The target is a bacterial DUF2971 domain-containing protein: MVRTNREEKIPDMPLPAFDELPFNARPDLTPYLLHLTKNTKPEDEFSAYDNLVNILKTGEIWGSSSKKGFIKGPHKAACFMDVPFASLKYVLTPENSDPQSPRYEPYGIAITKRYAYGEGCRPVLYLSDTETAELQIPRNELWRVVRLEVSKKGWISWLHEREWRCKGNFPLPSVAQAVFVRSTREAERLTKEIAASKSEFKCRPRAVIPLTVMCQGLLA

The starting design is a 63-residue minibinder: NRRLRRFIRRRLREIRRAMKFLQISPDDDDDEDEEDVEIAKMIRREAIIFMFEYFLEQVRERL

In silico complex, binder last:
């Protein structure tokens, strides 16, 4: 009996259900993504806290594009980390949290991978510049690509970011899995503000988590 | 060790204050989407574990 082309490469197995996925067995794998906010200007016009509140009120994370080069091509993208919440201790270090020019600050939001995937968010493609050219990645799709070079000369690697990206701005769900802020005082403040003004918040979190009791990088 | 006991007492008060933000609520179980509820619970459990691991680390540094 001659089989069709379909049988050569198509798996016969049913797709796994959510509870069959390895999240309970692998603490390094999660069904959620994290987005961290930071201040927007050197003069501190808007703090990372203020930007988090604004994102929750407007229901949108603005995509970034930078001539300084992290996102290729003509489109902005919203960026996320595919890391466990507990791994924030490796992200929020004194070196990364310089108040004058912070790479990361202890403010952000957690959303599900299912929601993000439905909005077009995807893991980045790690490619060398040569591979990007050889694969003929369309100019409009270059926002997916993060450079990866490994040779005896050295490494250009951002694999530790475990990055996902969504083209353009990212619309938040009406309910986020969590938000996190630096301190218990800020958690109390944000919780009270949301409770007092629910109609002003397009996105509301299931929890507001203070980080200072949890992170070595946030000096106690 | 009196200094260590004062440190532990202070940290446990801070942990106690933070725990009110990490409680797993019966209201979370009322959601129709079981996956979203389980993910929210997972994040809270991770935060609790993370908080106590950090506390134990701070205690170890002071021995």
């Amino acid at each position: 009996m001659v089989r069709t082309n379909r049988e050569e490469k198509i798996p016969d197995m049913p797709l796994p259900a959510f509870d069959e996925l390895p999240f309970n067995a692998r603490p390094d794998l999660t069904p959620y993504l994290l987005h961290l906010t930071k201040n927007t200007k050197p003069e501190d016009e808007f703090s990372a806290y203020d930007n988090l509140v604004n994102i929750l009120k407007t229901g949108e994370i603005w995509g970034s594009s930078s001539k300084k080069g992290f996102i290729k091509g003509p489109h902005k993208a919203a960026c996320f980390m595919d890391v466990p919440f507990a791994s924030l201790k490796y992200v929020l270090t004194p070196e990364n949290s310089d108040p004058q020019s912070p790479r990361y600050e202890p403010y952000g939001i957690a959303i599900t991978k299912r929601y993000a995937y439905g909005e077009g968010c995807r893991p980045v493609l790690y490619l060398s510049d040569t591979e990007t050219a050889e694969l003929q990645i369309p100019r409009n799709e270059l926002w997916r690509v993060v450079r990866l070079e490994v040779s005896k000369k050295g490494w250009i690697s951002w694999l530790h970011e475990r990055e996902w990206r969504c083209k353009g701005n990212f619309p938040l769900p009406s309910v986020a899995q969590a938000v996190f802020v630096r301190s218990t005082r800020e958690a109390e403040r944000l919780t009270k503000e949301i409770a007092a003004s629910k109609s002003e918040f397009k996105c509301r979190p299931r929890a507001v988590i203070p980080l200072t009791v949890m992170c070595q990088g946030l000096l106690a | 060790n009196r200094r260590l006991r004062r440190f532990i007492r202070r940290r446990l008060r801070e942990i106690r204050r933070a725990m009110k933000f990490l409680q797993i609520s019966p209201d979370d179980d009322d959601d129709e989407d079981e996956e979203d509820v389980e993910i929210a619970k997972m994040i809270r459990r991770e935060a609790i574990i993370f908080m106590f691991e950090y506390f134990l680390e701070q205690v170890r540094e002071r021995l």

The binder has two helices joined by an acidic loop. Its first helix lies against target Thr184 and Glu188, while the loop faces target Arg114 and Arg206. Its second helix crosses a largely hydrophobic stretch of the target, from Phe18, Pro31 and Tyr32 past Phe85 to Val213 and Met214. All structures and effects on binding described here are computed predictions, not laboratory measurements.

Asp30→Pro + Phe50→Leu + Met51→Phe gives a far better predicted binder than the start and becomes the current lead. In the second helix, Leu50 keeps its predecessor's contacts with target Phe85, Ala86 and Met214 but gives up Lys89 and Cys215. Phe51 still covers target Val213 and Met214 and extends to Ile209 and Pro210. Loop position 30 has no lasting contact in either form. A closer hydrophobic fit may explain the gain, but no single swap can be credited.

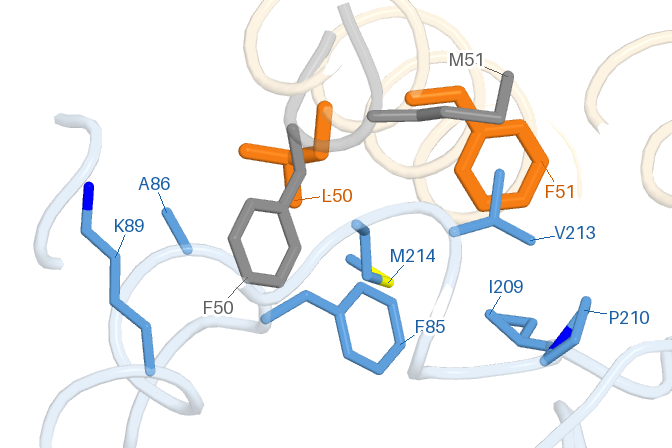
Phe50→Leu and Met51→Phe, with old side chains in gray and new ones in orange, beside target Phe85, Ile209 and Met214 in blue. In every panel, a dashed line is a polar contact in that particular model; the text counts only contacts that most of the models share.

Glu35→Trp makes a poorer predicted binder than the current lead. Early in the second helix, Glu35 rests against target Phe18 and forms a salt bridge with Arg114. Tryptophan touches both and adds target Leu21, but the extra packing apparently cannot repay the lost charge pair.

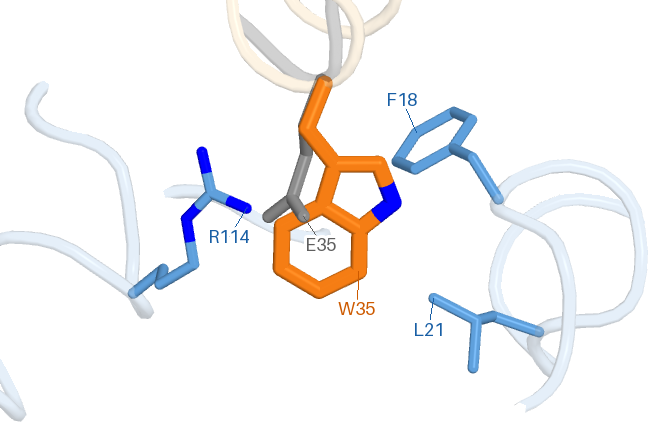
Glu35→Trp beside target Phe18, Leu21 and Arg114.

With Met42→Arg, the design is a far poorer predicted binder. Methionine lies against target Pro31. Arginine keeps that contact, adds target Thr30 and hydrogen-bonds to the backbone of Phe23 and Leu29, while binder Ile24 loses its backbone bond to target Arg206. The local contacts do not explain the drop, though partly burying a charge could be costly.

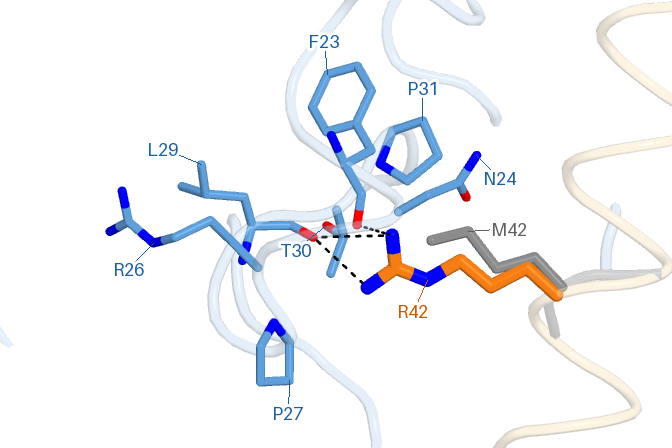
Met42→Arg with target Phe23, Leu29, Thr30 and Pro31.

The variant Glu38→Tyr + Phe51→Trp + Tyr54→Thr is a much poorer predicted binder. Tyr38 settles onto target Phe18, which glutamate only grazed, and hydrogen-bonds to Asn24. However, Trp51 loses target Ile209 and Pro210, and Thr54 exchanges broad packing across target residues 213 to 216 for a hydrogen bond to the Met214 backbone. The lost packing plausibly outweighs the gains.

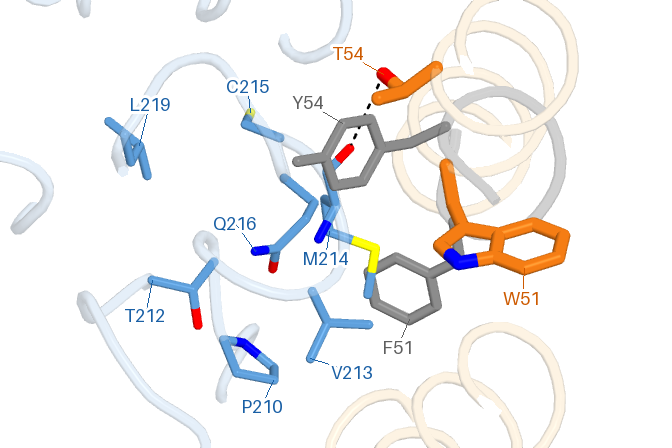
Tyr54→Thr and Phe51→Trp near target Pro210, Val213, Met214 and Gln216.

Leu50→Tyr yields a poorer predicted binder. Tyrosine reaches target Leu211 and bonds to its backbone, but loses leucine's contact with Phe85. Elsewhere, hydrogen bonds to target Thr184 and Arg206 disappear, suggesting that the larger, more polar side chain shifts how the binder sits.

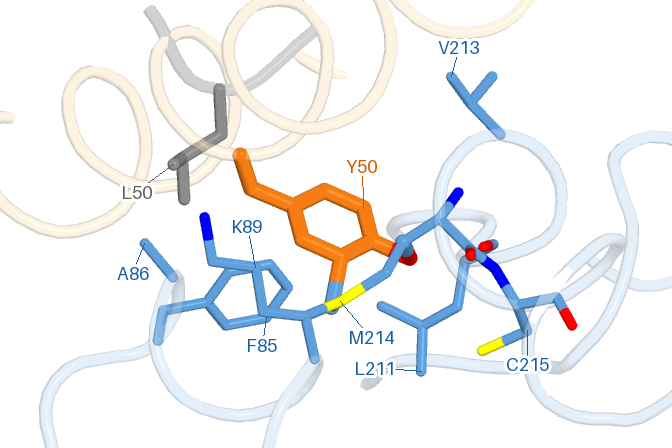
Leu50→Tyr among target Phe85, Ala86, Leu211 and Met214.

Phe21→Leu, in the first helix, produces a better predicted binder and is carried forward in the current lead. Like phenylalanine, leucine nestles against target Ala187, Glu188 and Thr191, with its backbone hydrogen-bonded to that of Val208. It no longer packs against Val208, while binder Arg17 gains contact with target Thr184. The smaller side chain may let this helix seat more comfortably.

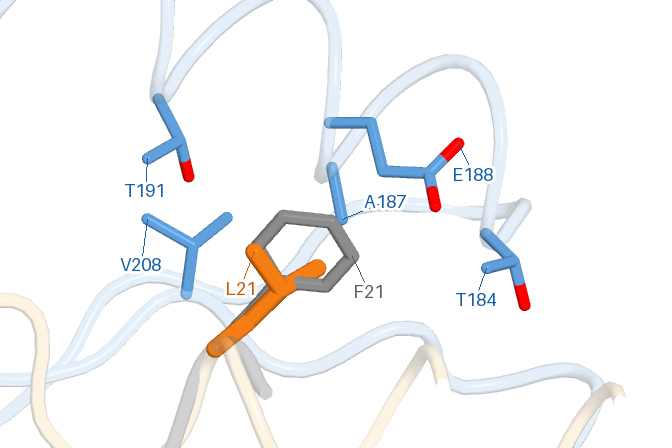
Phe21→Leu with target Ala187, Glu188, Thr191 and Val208.

Ser25→Val leaves predicted binding about the same, so the current lead stands. This loop serine only brushes target Arg206. Valine makes fuller contact, but a little nonpolar surface against a flexible arginine seems to be worth little.

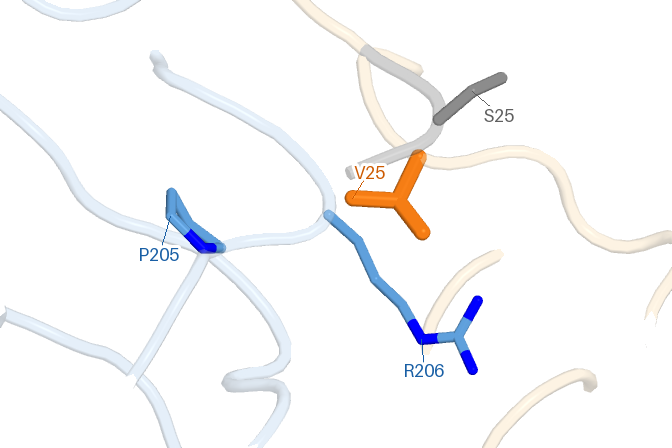
Ser25→Val beside target Pro205 and Arg206.

After Ile39→Leu, the design is a far poorer predicted binder. From the second helix, isoleucine fits among target Phe18, Pro31, Thr112 and Gln177. Leucine loses Gln177 and engages target Tyr32, which in turn loses its hydrogen bond and packing with binder Glu46. The two side chains are the same size, so the position of the branch probably matters.

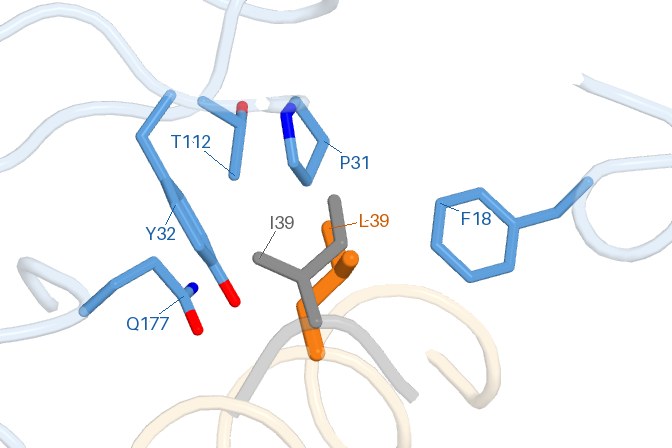
Ile39→Leu among target Phe18, Pro31, Tyr32, Thr112 and Gln177.

Ser25→Val + Ile43→Met + Tyr54→Asn is a comparable predicted binder and is not kept. Val25 only skims target Arg206, and Met43 meets the same target residues as isoleucine: Tyr32, Phe85 and Gln177. Asn54 covers less surface than tyrosine but retains target Met214 and Gln216 and bonds to the Val213 backbone, which may compensate.

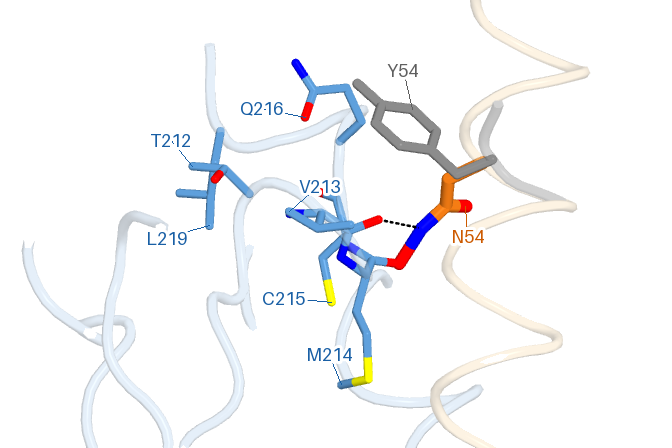
Tyr54→Asn near target Val213, Met214 and Gln216.

Glu32→Arg + Glu35→Leu + Phe51→Met results in a far poorer predicted binder. The variant cannot be placed reliably on the target, so its contacts are unknown. In the current lead, the two glutamates pair with target Arg206 and Arg114, and Phe51 covers target Ile209, Val213 and Met214. Removing both acids and adding a positive charge near the arginines is a likely contributor.

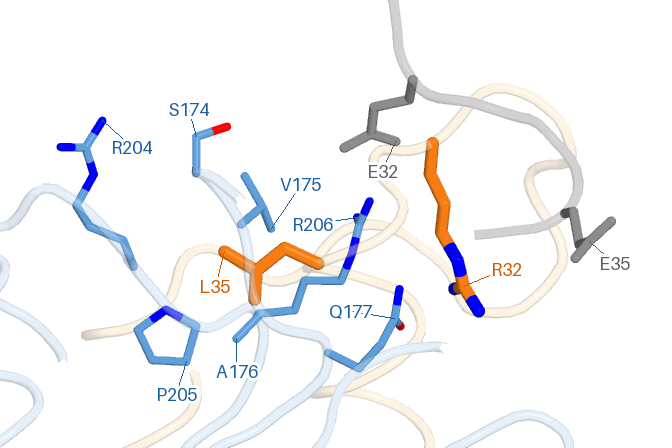
Glu35→Leu and Glu32→Arg, overlaid on the earlier design's pose, with target Val175, Gln177 and Arg206.

With Ile49→Val + Tyr54→Asn + Gln58→Glu, predicted binding is essentially unchanged, and the current lead stays. Position 49 has no stable contact before or after, and Glu58 just reaches target Thr212. Asn54 bonds to the backbone of target Val213 and Gln216, again suggesting that hydrogen bonds can stand in for some aromatic packing.

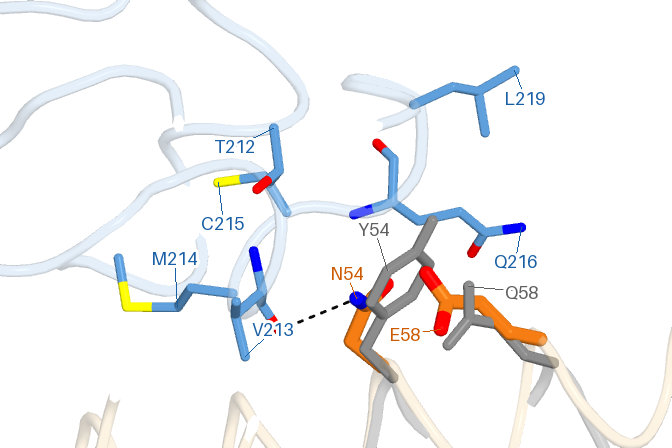
Tyr54→Asn and Gln58→Glu with target Thr212, Val213 and Gln216.

Ile39→Ser + Met42→Ile + Ala47→Tyr makes a much poorer predicted binder. Where alanine made scant contact, Tyr47 presses against target Phe85, Ala178 and Ile209. But binder positions 39 and 42 both let go of the target, and the backbone bonds to target Val208 and Arg206 are lost. Either the missing contacts around target Pro31 or the added bulk could be responsible.

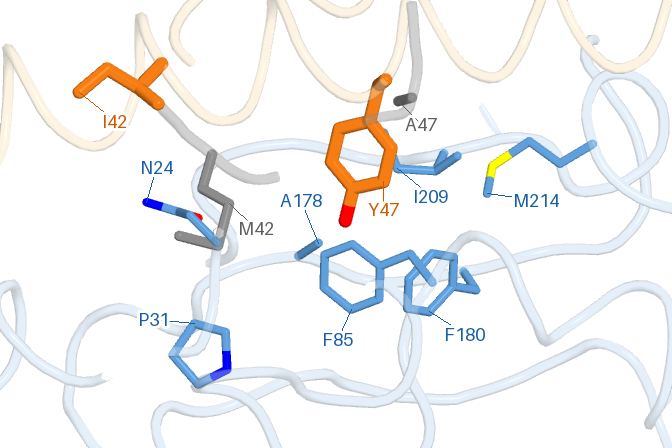
Ala47→Tyr and Met42→Ile with target Pro31, Phe85, Ala178 and Ile209.

On its own, Tyr54→Thr gives a poorer predicted binder. Threonine still touches target Val213, Met214 and Gln216 and bonds to the Met214 backbone, but loses Cys215. Asparagine also gave up that contact and was tolerated alongside other swaps, so the geometry of the replacement hydrogen bond may matter.

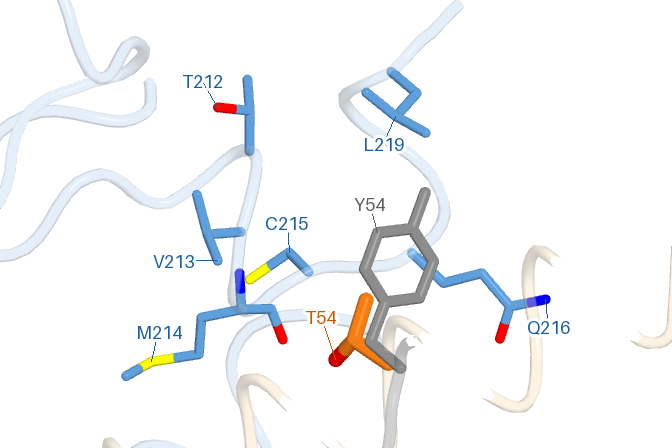
Tyr54→Thr beside target Val213, Met214, Cys215 and Gln216.

Combining Glu14→Ala + Ile15→Val + Glu35→Lys produces a far poorer predicted binder. In the first helix, Ala14 cannot make glutamate's hydrogen bond to target Thr184, while position 15 remains marginal. Lys35 replaces a salt bridge with a positive charge next to target Arg114, which also loses binder Asp33 as a partner. Repulsion probably contributes, though this variant does not isolate it.

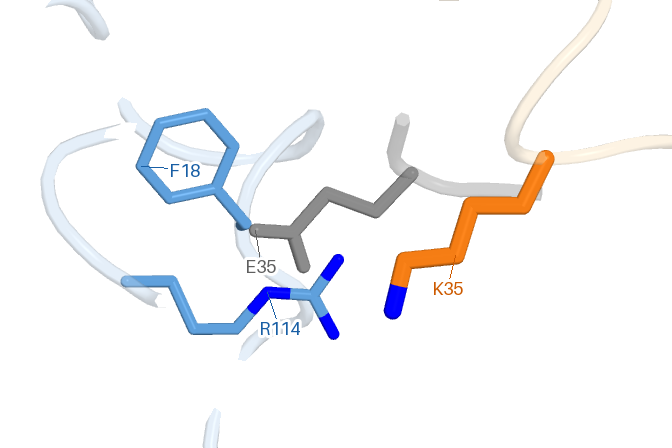
Glu35→Lys beside target Phe18 and Arg114.

The variant with Ile43→Met alone is a poorer predicted binder. Methionine keeps target Tyr32, Phe85 and Gln177, so its own contacts do not explain the result, although binder Glu46 stops packing against Tyr32. The accompanying swaps may have masked this cost in the earlier combination.

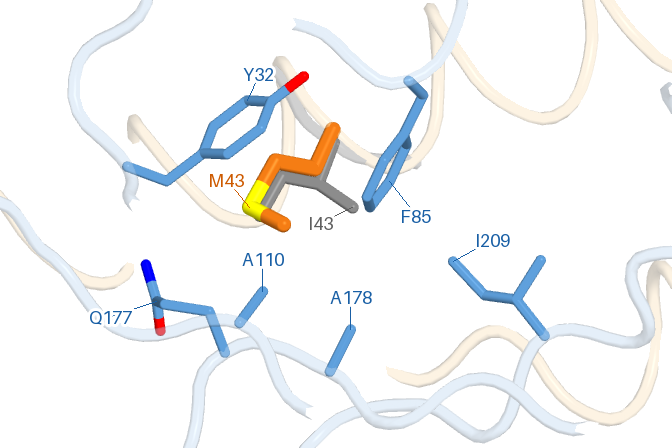
Ile43→Met among target Tyr32, Phe85 and Gln177.

Glu35→Ala leaves the design a poorer predicted binder. Alanine loses both the packing against target Phe18 and the salt bridge to Arg114. Since tryptophan kept the packing and also fell behind, the negative charge appears to be what this position needs.

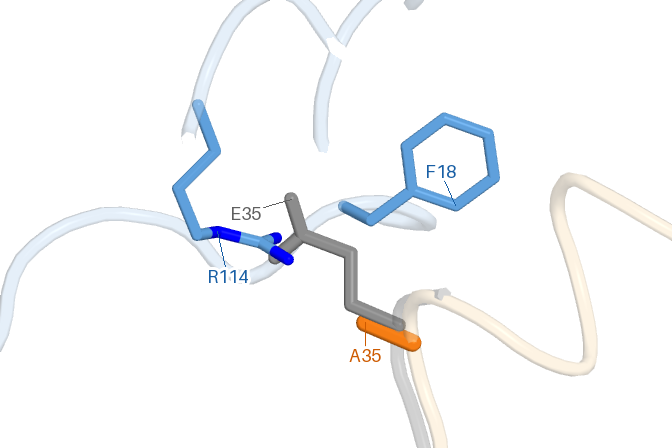
Glu35→Ala with target Phe18 and Arg114.

Ile39→Trp gives a far poorer predicted binder. The large ring keeps target Phe18 and Pro31 and reaches Phe23 and Tyr32, but abandons Thr112 and Gln177. The salt bridge from binder Asp33 to target Arg114 also breaks. As with leucine, the site seems to select for shape more than for hydrophobic bulk.

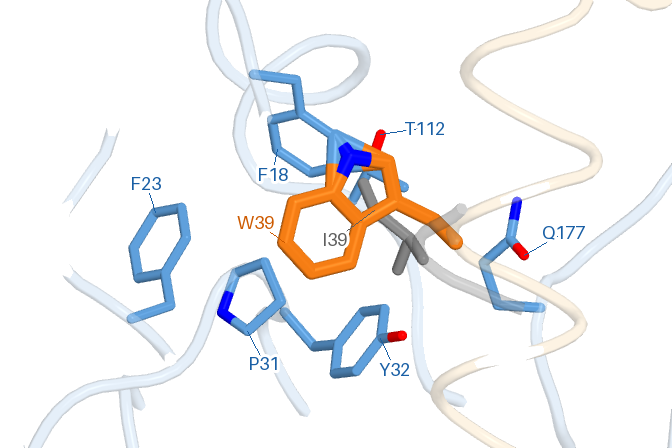
Ile39→Trp among target Phe18, Phe23, Pro31, Tyr32, Thr112 and Gln177.

The best design overall carries Asp30→Pro + Phe50→Leu + Met51→Phe together with Phe21→Leu. It is a far better predicted binder than the start, with a confidently modelled interface. Its sequence is: NRRLRRFIRRRLREIRRAMKLLQISPDDDPDEDEEDVEIAKMIRREAIILFFEYFLEQVRERL

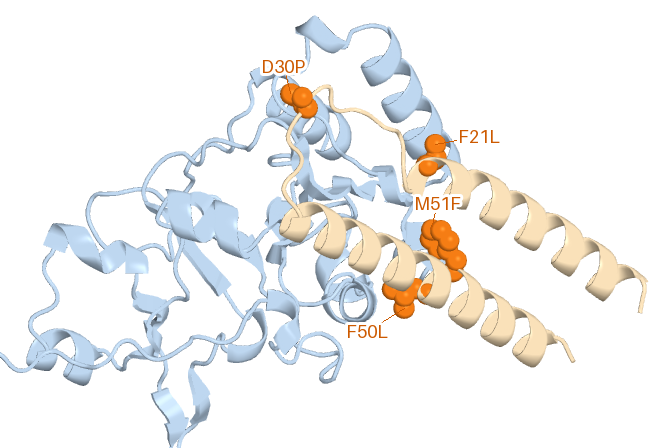
The final complex, with the target in pale blue, the binder in pale orange and side chains that differ from the start as orange spheres.

For this target, the predictions favor a second helix with a closely fitted hydrophobic face. Binder Ile39 is especially sensitive, suiting the site formed by target Phe18, Pro31, Thr112 and Gln177, and Met42 and Ile43 are preferred over the replacements tried. Further along, binder Leu50 and Phe51, introduced together, cover target Phe85, Ile209, Val213 and Met214. Binder position 54 does well with tyrosine, and tolerates asparagine in the combinations tried.

In the first helix, the predictions favor leucine over phenylalanine at position 21. The best design also keeps backbone bonds from binder Leu21 and Ile24 to target Val208 and Arg206, and a hydrogen bond from binder Glu46 to target Tyr32. Its acidic residues face the target's arginines, with the clearest evidence for binder Glu35 opposite Arg114. The changes to avoid are removing that acid, placing arginine at 42, reshaping Ile39 and enlarging Leu50 to tyrosine. Extra contacts alone do not reliably improve predicted binding, particularly when they displace existing ones.